# Side-chain edits in a minibinder against a phage Pf1 integrase domain

The target was the core-binding (CB) domain of the putative integrase from Pseudomonas phage Pf1.

Target sequence: ETGRPLDDRLSDLVKVWYDLHGCTLKDGKQRLARCEALAKRLGNPLAFEFDSLAWARYRQRRLTEVKPETVNHEQRYLSAVFSELI

Starting minibinder sequence: SKKRKFNLSFGDKYVLYRISSEFYGISDKKIKAFINGNADLEELFPGYPEAFSFDNLVKLYKRLGEKTLRLFMRALGLDMDEFEKVLKKIKAQ

This is the structural model for those sequences.
């Protein structure tokens, strides 16, 4: 027996989150748009590859473009995608 | 269990969820409790530690492959140095 491959990308998880949870929120479409843009800026990696190092590299790059508060919000939105899927 | 490593990456959480749910049928509630540090391995896996006996790890290796098994063991917070020793024995079969 073979298991389903670990081939979900961040964008796939964002879409599932929206369909199951985000669509019930008043700001759900705004969060969806922000999470989709975030996934794209991260290079839309496979979910299993997205680790603390990948985030740290993104944060360093992103801080040349936006304030720390903005990056912290981005991190919280992404963390919520995982936590709200489960 | 009161506290686990809060450093679980997004990828660690994803792997833990995918394998625990799909291969073991563990409920979302139990998986969330483990990820959040509110449950330990014994609470997550009703067969622990037997679920990770050598014979069961051989079976799991055959089902998941080396890379996925390594990712899962790390996501569970197991001693990876000890696991790599066991993995060498599994591969020698």
């Amino acid at each position: 027996e073979t298991g389903r491959p670990l081939d979900d990308r961040l964008s796939d998880l964002v879409k599932v989150w929206y369909d199951l949870h985000g669509c019930t929120l008043k700001d759900g479409k705004q969060r969806l748009a922000r999470c989709e843009a975030l996934a794209k800026r991260l290079g839309n990696p496979l979910a299993f590859e997205f680790d603390s190092l990948a985030w740290a590299r993104y944060r360093q790059r992103r801080l040349t473009e936006v304030k720390p508060e903005t990056v912290n919000h981005e991190q919280r939105y992404l963390s919520a995608v995982f936590s709200e899927l489960i | 269990s009161k506290k686990r490593k809060f450093n679980l990456s997004f990828g660690d959480k994803y792997v833990l969820y995918r394998i625990s749910s799909e291969f073991y049928g563990i409920s979302d509630k139990k998986i969330k409790a483990f990820i959040n540090g509110n449950a330990d391995l014994e609470e997550l896996f009703p067969g622990y530690p037997e679920a990770f006996s050598f014979d069961n790890l051989v079976k799991l290796y055959k089902r998941l492959g080396e890379k996925t098994l390594r990712l899962f063991m790390r996501a569970l917070g197991l001693d990876m140095d000890e696991f790599e020793k066991v993995l060498k024995k599994i591969k020698a079969q």

All structures and outcomes here came from computational prediction, and nothing was measured in a laboratory.

1. The first mutant carried F10V+K13Y, both in the binder's first helix, and computed binding fell far below that of the starting design. Binder F10 had lain against a hydrophobic patch made of target L10, L13, F50, L78 and F82, while binder K13 had rested on target F82. The mutant could not be placed on the target with confidence, so its new contacts were unknown. Valine was probably too short to fill the space of a phenyl ring, but the pair of edits did not show how much each contributed. The starting design remained the running best.

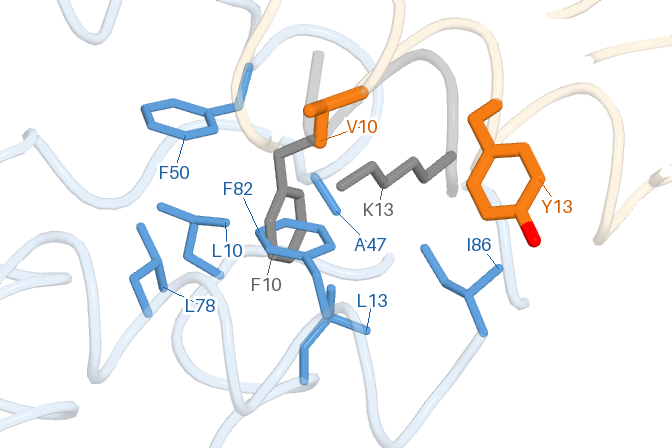
Binder edits F10V+K13Y, with the old side chains in gray, the new ones in orange and target residues, including L10, L13, F50, L78 and F82, in blue. The close-ups each come from a single predicted structure, whose polar contacts are dashed; the text counts only contacts that most of the models share.

2. With L71W, in the binder's fourth helix, the modelled interface deteriorated. The leucine had packed against target F48, whereas the tryptophan mutant had no reliable bound arrangement. A rigid double ring may have been hard to accommodate beside that phenylalanine, although there were no trustworthy new contacts to confirm this.

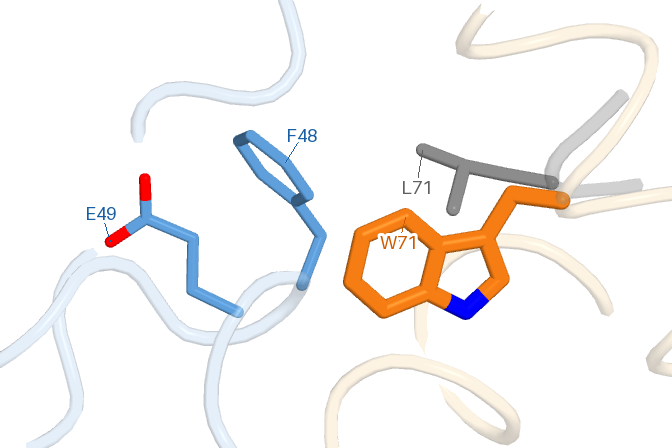
Binder edit L71W, laid onto the earlier design's pose, beside target F48 and E49.

3. The edit K13F, in the first helix, sent computed binding sharply down. Binder K13 had touched target F82, as a lysine can through the hydrocarbon stretch of its side chain. Phenylalanine might seem a natural partner for another aromatic ring, yet the prediction no longer settled on a convincing complex. The site perhaps suited a slender, flexible chain with a charged tip better than a stiff ring.

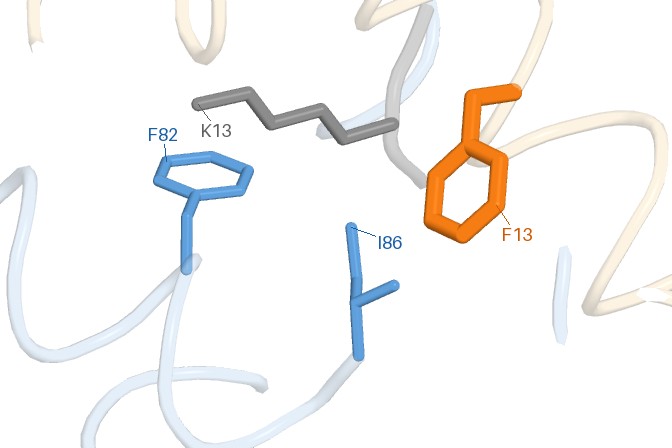
Binder edit K13F with target F82 and I86.

4. T68P placed a proline near the start of the binder's fourth helix, and the modelled interface improved greatly. The threonine had contacted target L6, while the proline lay against target F48. Target L6 was now met by binder V15 and L64, and binder R63 gained a contact with target G3. Proline restricts the backbone and is often tolerated in the first turn of a helix, so it may have seated this part of the binder more snugly while offering a compact nonpolar surface. This mutant became the running best, and T68P was carried forward.

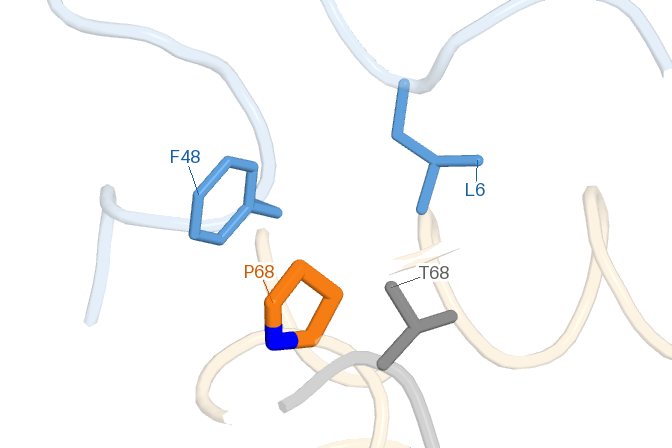
Binder edit T68P with target L6 and F48.

5. Computed binding went down with E22D, in the first helix. Binder E22 had formed a salt bridge with target R4, but the aspartate only grazed target E1, G3 and R4. Both side chains carry a negative charge, and aspartate is shorter by one methylene group. The likely cost was therefore reach: the carboxylate could no longer pair well with the arginine.

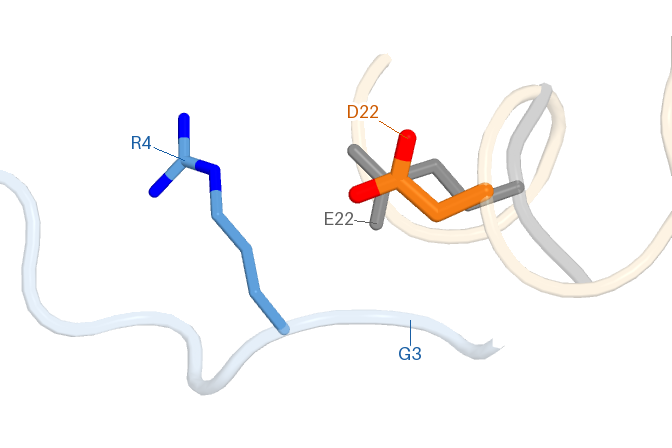
Binder edit E22D near target G3 and R4.

6. The next mutant carried L71F, and its modelled interface deteriorated relative to the running best. The phenylalanine kept the leucine's contact with target F48 and added one with target E49, which also gained a salt bridge to binder K67. These apparent gains did not explain the result. Together with L71W, the mutant suggested that an aromatic ring fitted poorly at binder position 71, even when it touched more of the target.

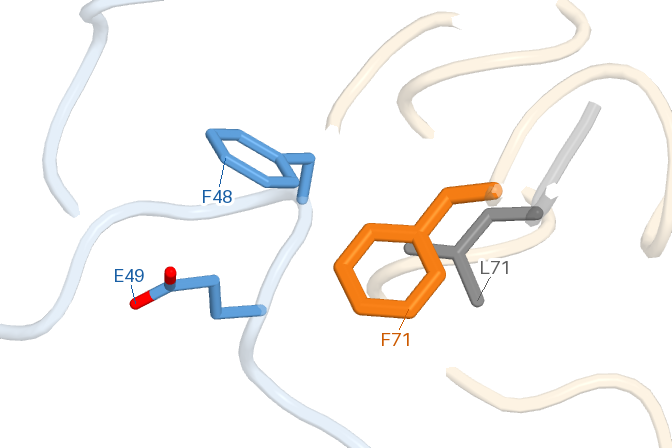
Binder edit L71F with target F48 and E49.

7. K13R exchanged one positive side chain for another in the first helix, and computed binding dropped. Where the lysine had leaned on target F82, the arginine made only a glancing contact with target S79. A new contact between binder D28 and target I86 did not make up the difference. Charge alone thus seemed insufficient at this position, and the broad guanidinium group may have sat less well than lysine's narrow tip.

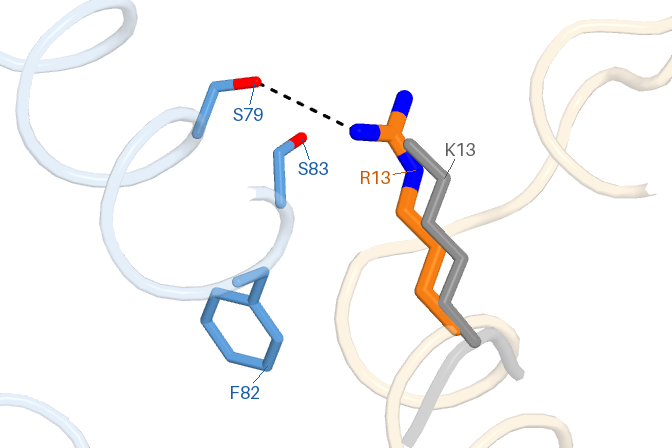
Binder edit K13R among target S79, F82 and S83.

8. When K13L put an aliphatic residue at the same site, the modelled interface deteriorated. The leucine lost the contact with target F82 and found no consistent partner in its place. Elsewhere, binder Y17 gained a hydrogen bond to the backbone of target L85, and binder P68 reached target L6. Since phenylalanine, arginine and leucine had each fallen short, lysine's particular combination of length, slimness and charge appeared to matter.

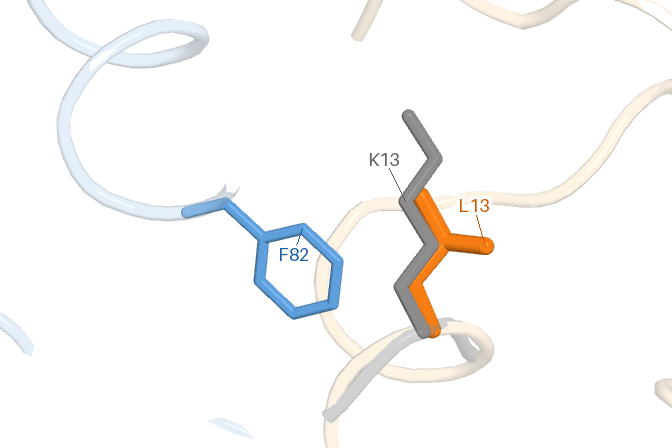
Binder edit K13L beside target F82.

9. Y14V, in the first helix, brought a steep fall in computed binding. Binder Y14 had done two jobs, nestling among target L6, D8, L13, A47 and F48 and forming a hydrogen bond to target D8. With valine there, the binder's position on the target became uncertain. A small branched side chain has neither the broad ring nor the hydroxyl, so the edit probably removed a central anchor of the interface.

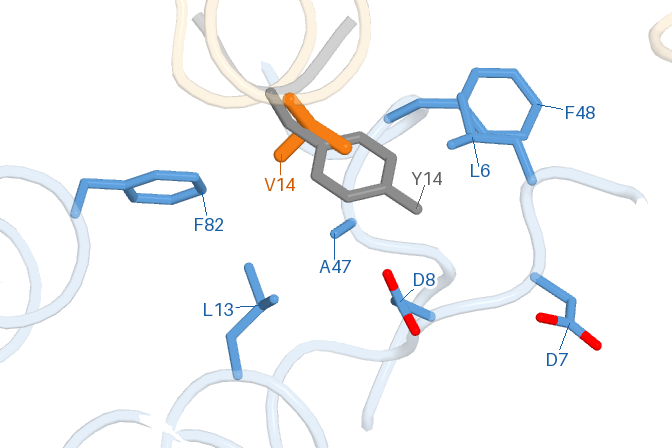
Binder edit Y14V with target residues including L6, D8, L13, A47 and F48.

10. The modelled interface deteriorated with Y17F, which removed only a hydroxyl group from the first helix. The tyrosine had rested on target I86, but the phenylalanine merely brushed target F82. The effects also spread along the helix: binder F10 lost target L10 and L13, and binder K13 lost target F82. New contacts arose from binder F10 to target S79 and from binder D28 to target I86. This pattern suggested a shift in how the helix sat, drawing binder F10 partly out of its hydrophobic patch.

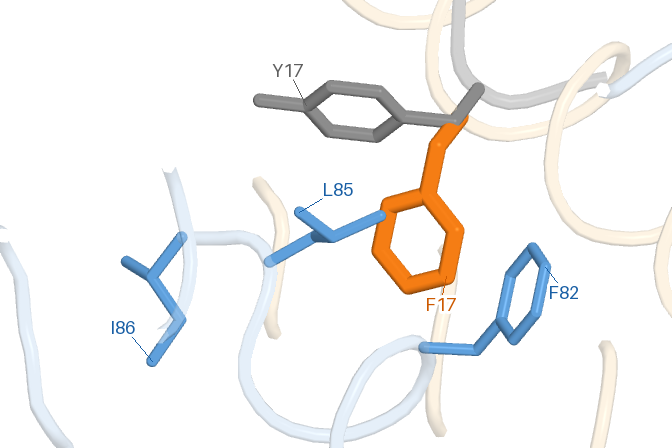
Binder edit Y17F with target F82, L85 and I86.

11. P68Y replaced the proline in the fourth helix, and computed binding went down by a wide margin. Binder P68 had sat against target F48, and no dependable complex was predicted for the tyrosine mutant. The edit both released the backbone restraint and introduced a much larger side chain, either of which could have been responsible. Of threonine, proline and tyrosine, the predictions clearly preferred proline here.

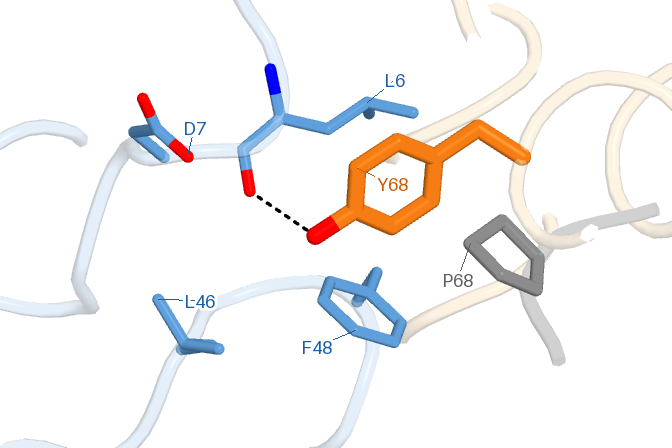
Binder edit P68Y with target L6, D7, L46 and F48.

12. After R18L, in the first helix, the modelled interface deteriorated severely. Binder R18 had gripped the loop near the target's N terminus, with hydrogen bonds to the backbone of target R4 and P5, packing against target R4 and L6, and a salt bridge to target D8. It had done so despite the nearby positive charge of target R4. A leucine side chain can supply none of those polar interactions, which plausibly explained why the mutant had no well-defined placement.

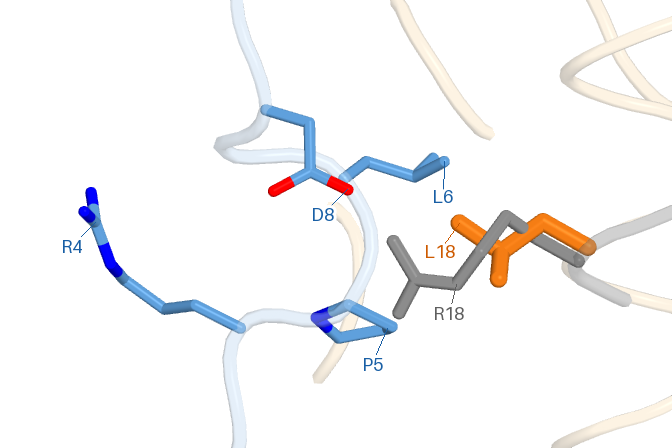
Binder edit R18L with target R4, P5, L6 and D8.

13. R18Q put a polar but neutral residue at that position, and computed binding dropped steeply. The glutamine retained only the contact with target L6, giving up the salt bridge and the backbone hydrogen bonds. Binder V15 also lost target L6, although binder Y17 gained target L85. Polarity by itself was apparently not enough, and this loop seemed to call for arginine's length, charge and hydrogen-bond donors together.

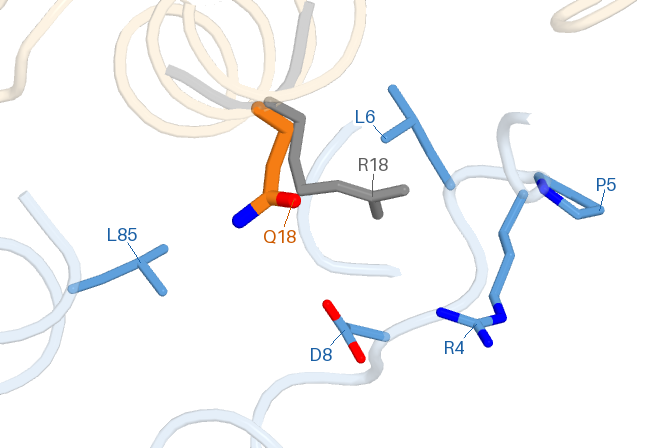
Binder edit R18Q with target R4, P5, L6, D8 and L85.

14. I35L, in the binder's second helix, left the modelled interface essentially unchanged. Leucine lay against target F82 just as isoleucine had. The two residues have the same size and differ in where they branch, a distinction to which this contact seemed indifferent. The edit was not carried forward, and the running best kept its isoleucine.

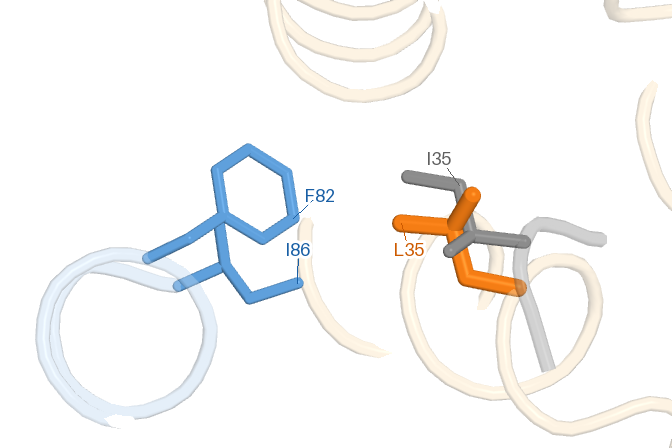
Binder edit I35L beside target F82 and I86.

15. With F10R, computed binding fell heavily. The phenyl ring of binder F10 had occupied the patch formed by target L10, L13, F50, L78 and F82, and the arginine mutant yielded no credible bound structure. Placing a charge among nonpolar side chains strips it of water without providing a partner, which was a likely cause. Unlike the first mutant, this one changed binder position 10 alone and showed that the site was sensitive in itself.

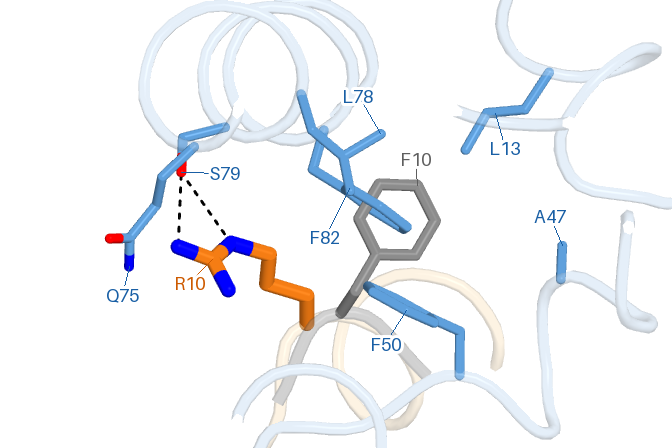
Binder edit F10R with target residues including L13, F50, L78 and F82.

16. L64V shortened a side chain in the binder's third helix, and computed binding went up. Both leucine and valine touched target L6, so the contacts did not reveal the reason for the gain. One possibility was that the smaller residue allowed a more comfortable fit against the target's loop. The mutant became the running best, now carrying L64V+T68P.

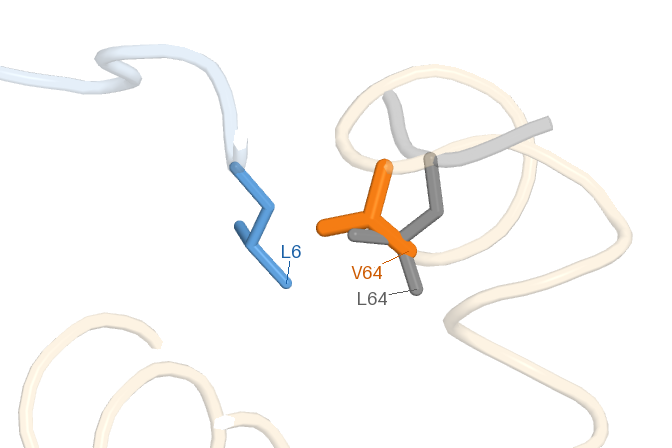
Binder edit L64V beside target L6.

17. Y17V+L71R altered the first and fourth helices together, and the modelled interface improved. In the running best, binder Y17 had contacted target F82 and I86; valine kept both and added target L85, a nonpolar setting suited to its methyl groups. Binder L71 had packed against target F48, whereas arginine formed a hydrogen bond to that residue's backbone and a salt bridge with target D51. Either the aliphatic packing or the new polar interactions could have produced the gain, and neither edit was tested alone. Both were carried forward.

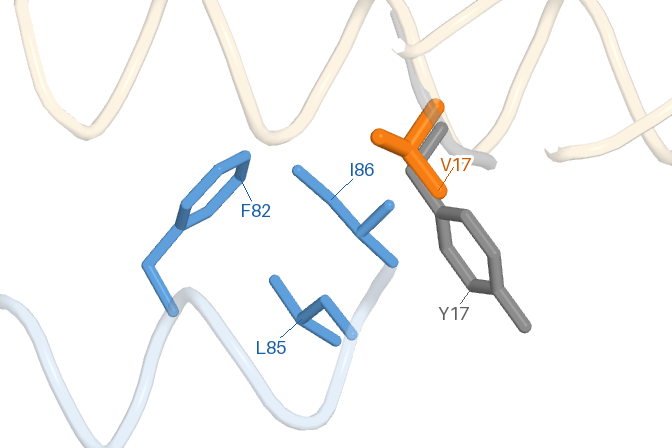
Binder edit Y17V with target F82, L85 and I86.

The best design overall was this last mutant, which differed from the start by Y17V+L64V+T68P+L71R. Its computed binding was far above that of the starting design, and its interface was predicted with confidence.

Final minibinder sequence: SKKRKFNLSFGDKYVLVRISSEFYGISDKKIKAFINGNADLEELFPGYPEAFSFDNLVKLYKRVGEKPLRRFMRALGLDMDEFEKVLKKIKAQ

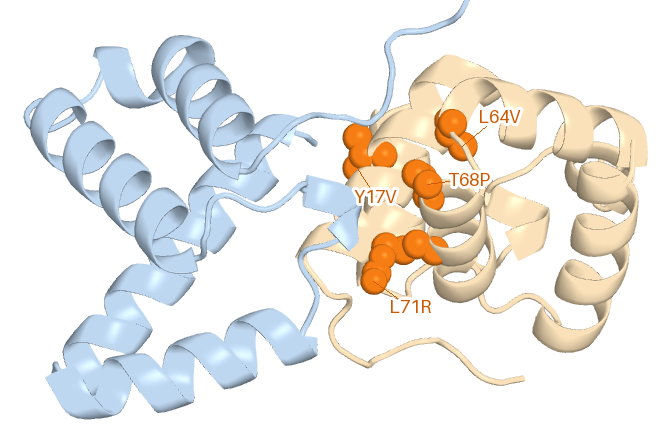
The whole final complex, with the target in pale blue, the binder in pale orange and the side chains that differ from the start as orange spheres.

Against this target, the predictions favored a binder whose first helix carried most of the interface. Binder F10 supplied a large nonpolar ring for the patch around target L10, L13, F50 and F82, next to a backbone hydrogen bond between binder G11 and target F50. Binder Y14 combined aromatic packing with a hydrogen bond to target D8, and binder R18 provided a long, positive side chain for that same aspartate and the neighboring loop backbone. Every replacement tried at binder positions 10, 14 and 18 came with a large predicted loss. Lysine was preferred at binder position 13, against target F82. Glutamate was preferred to aspartate at binder position 22, although its salt bridge to target R4 was not among the final design's contacts.

Around that helix, the predictions favored compact nonpolar residues: valine at binder position 64 against target L6 and, especially, proline at position 68 against target F48. They also favored valine at binder position 17 together with arginine at position 71, facing target L85 and D51 respectively, with support only for the pair. Binder position 35 accepted either isoleucine or leucine. The binder choices that the predictions argued against were aromatic rings at positions 13, 68 and 71, phenylalanine at 17, a positive charge at 10, a small side chain at 14, and shorter, uncharged side chains at 18.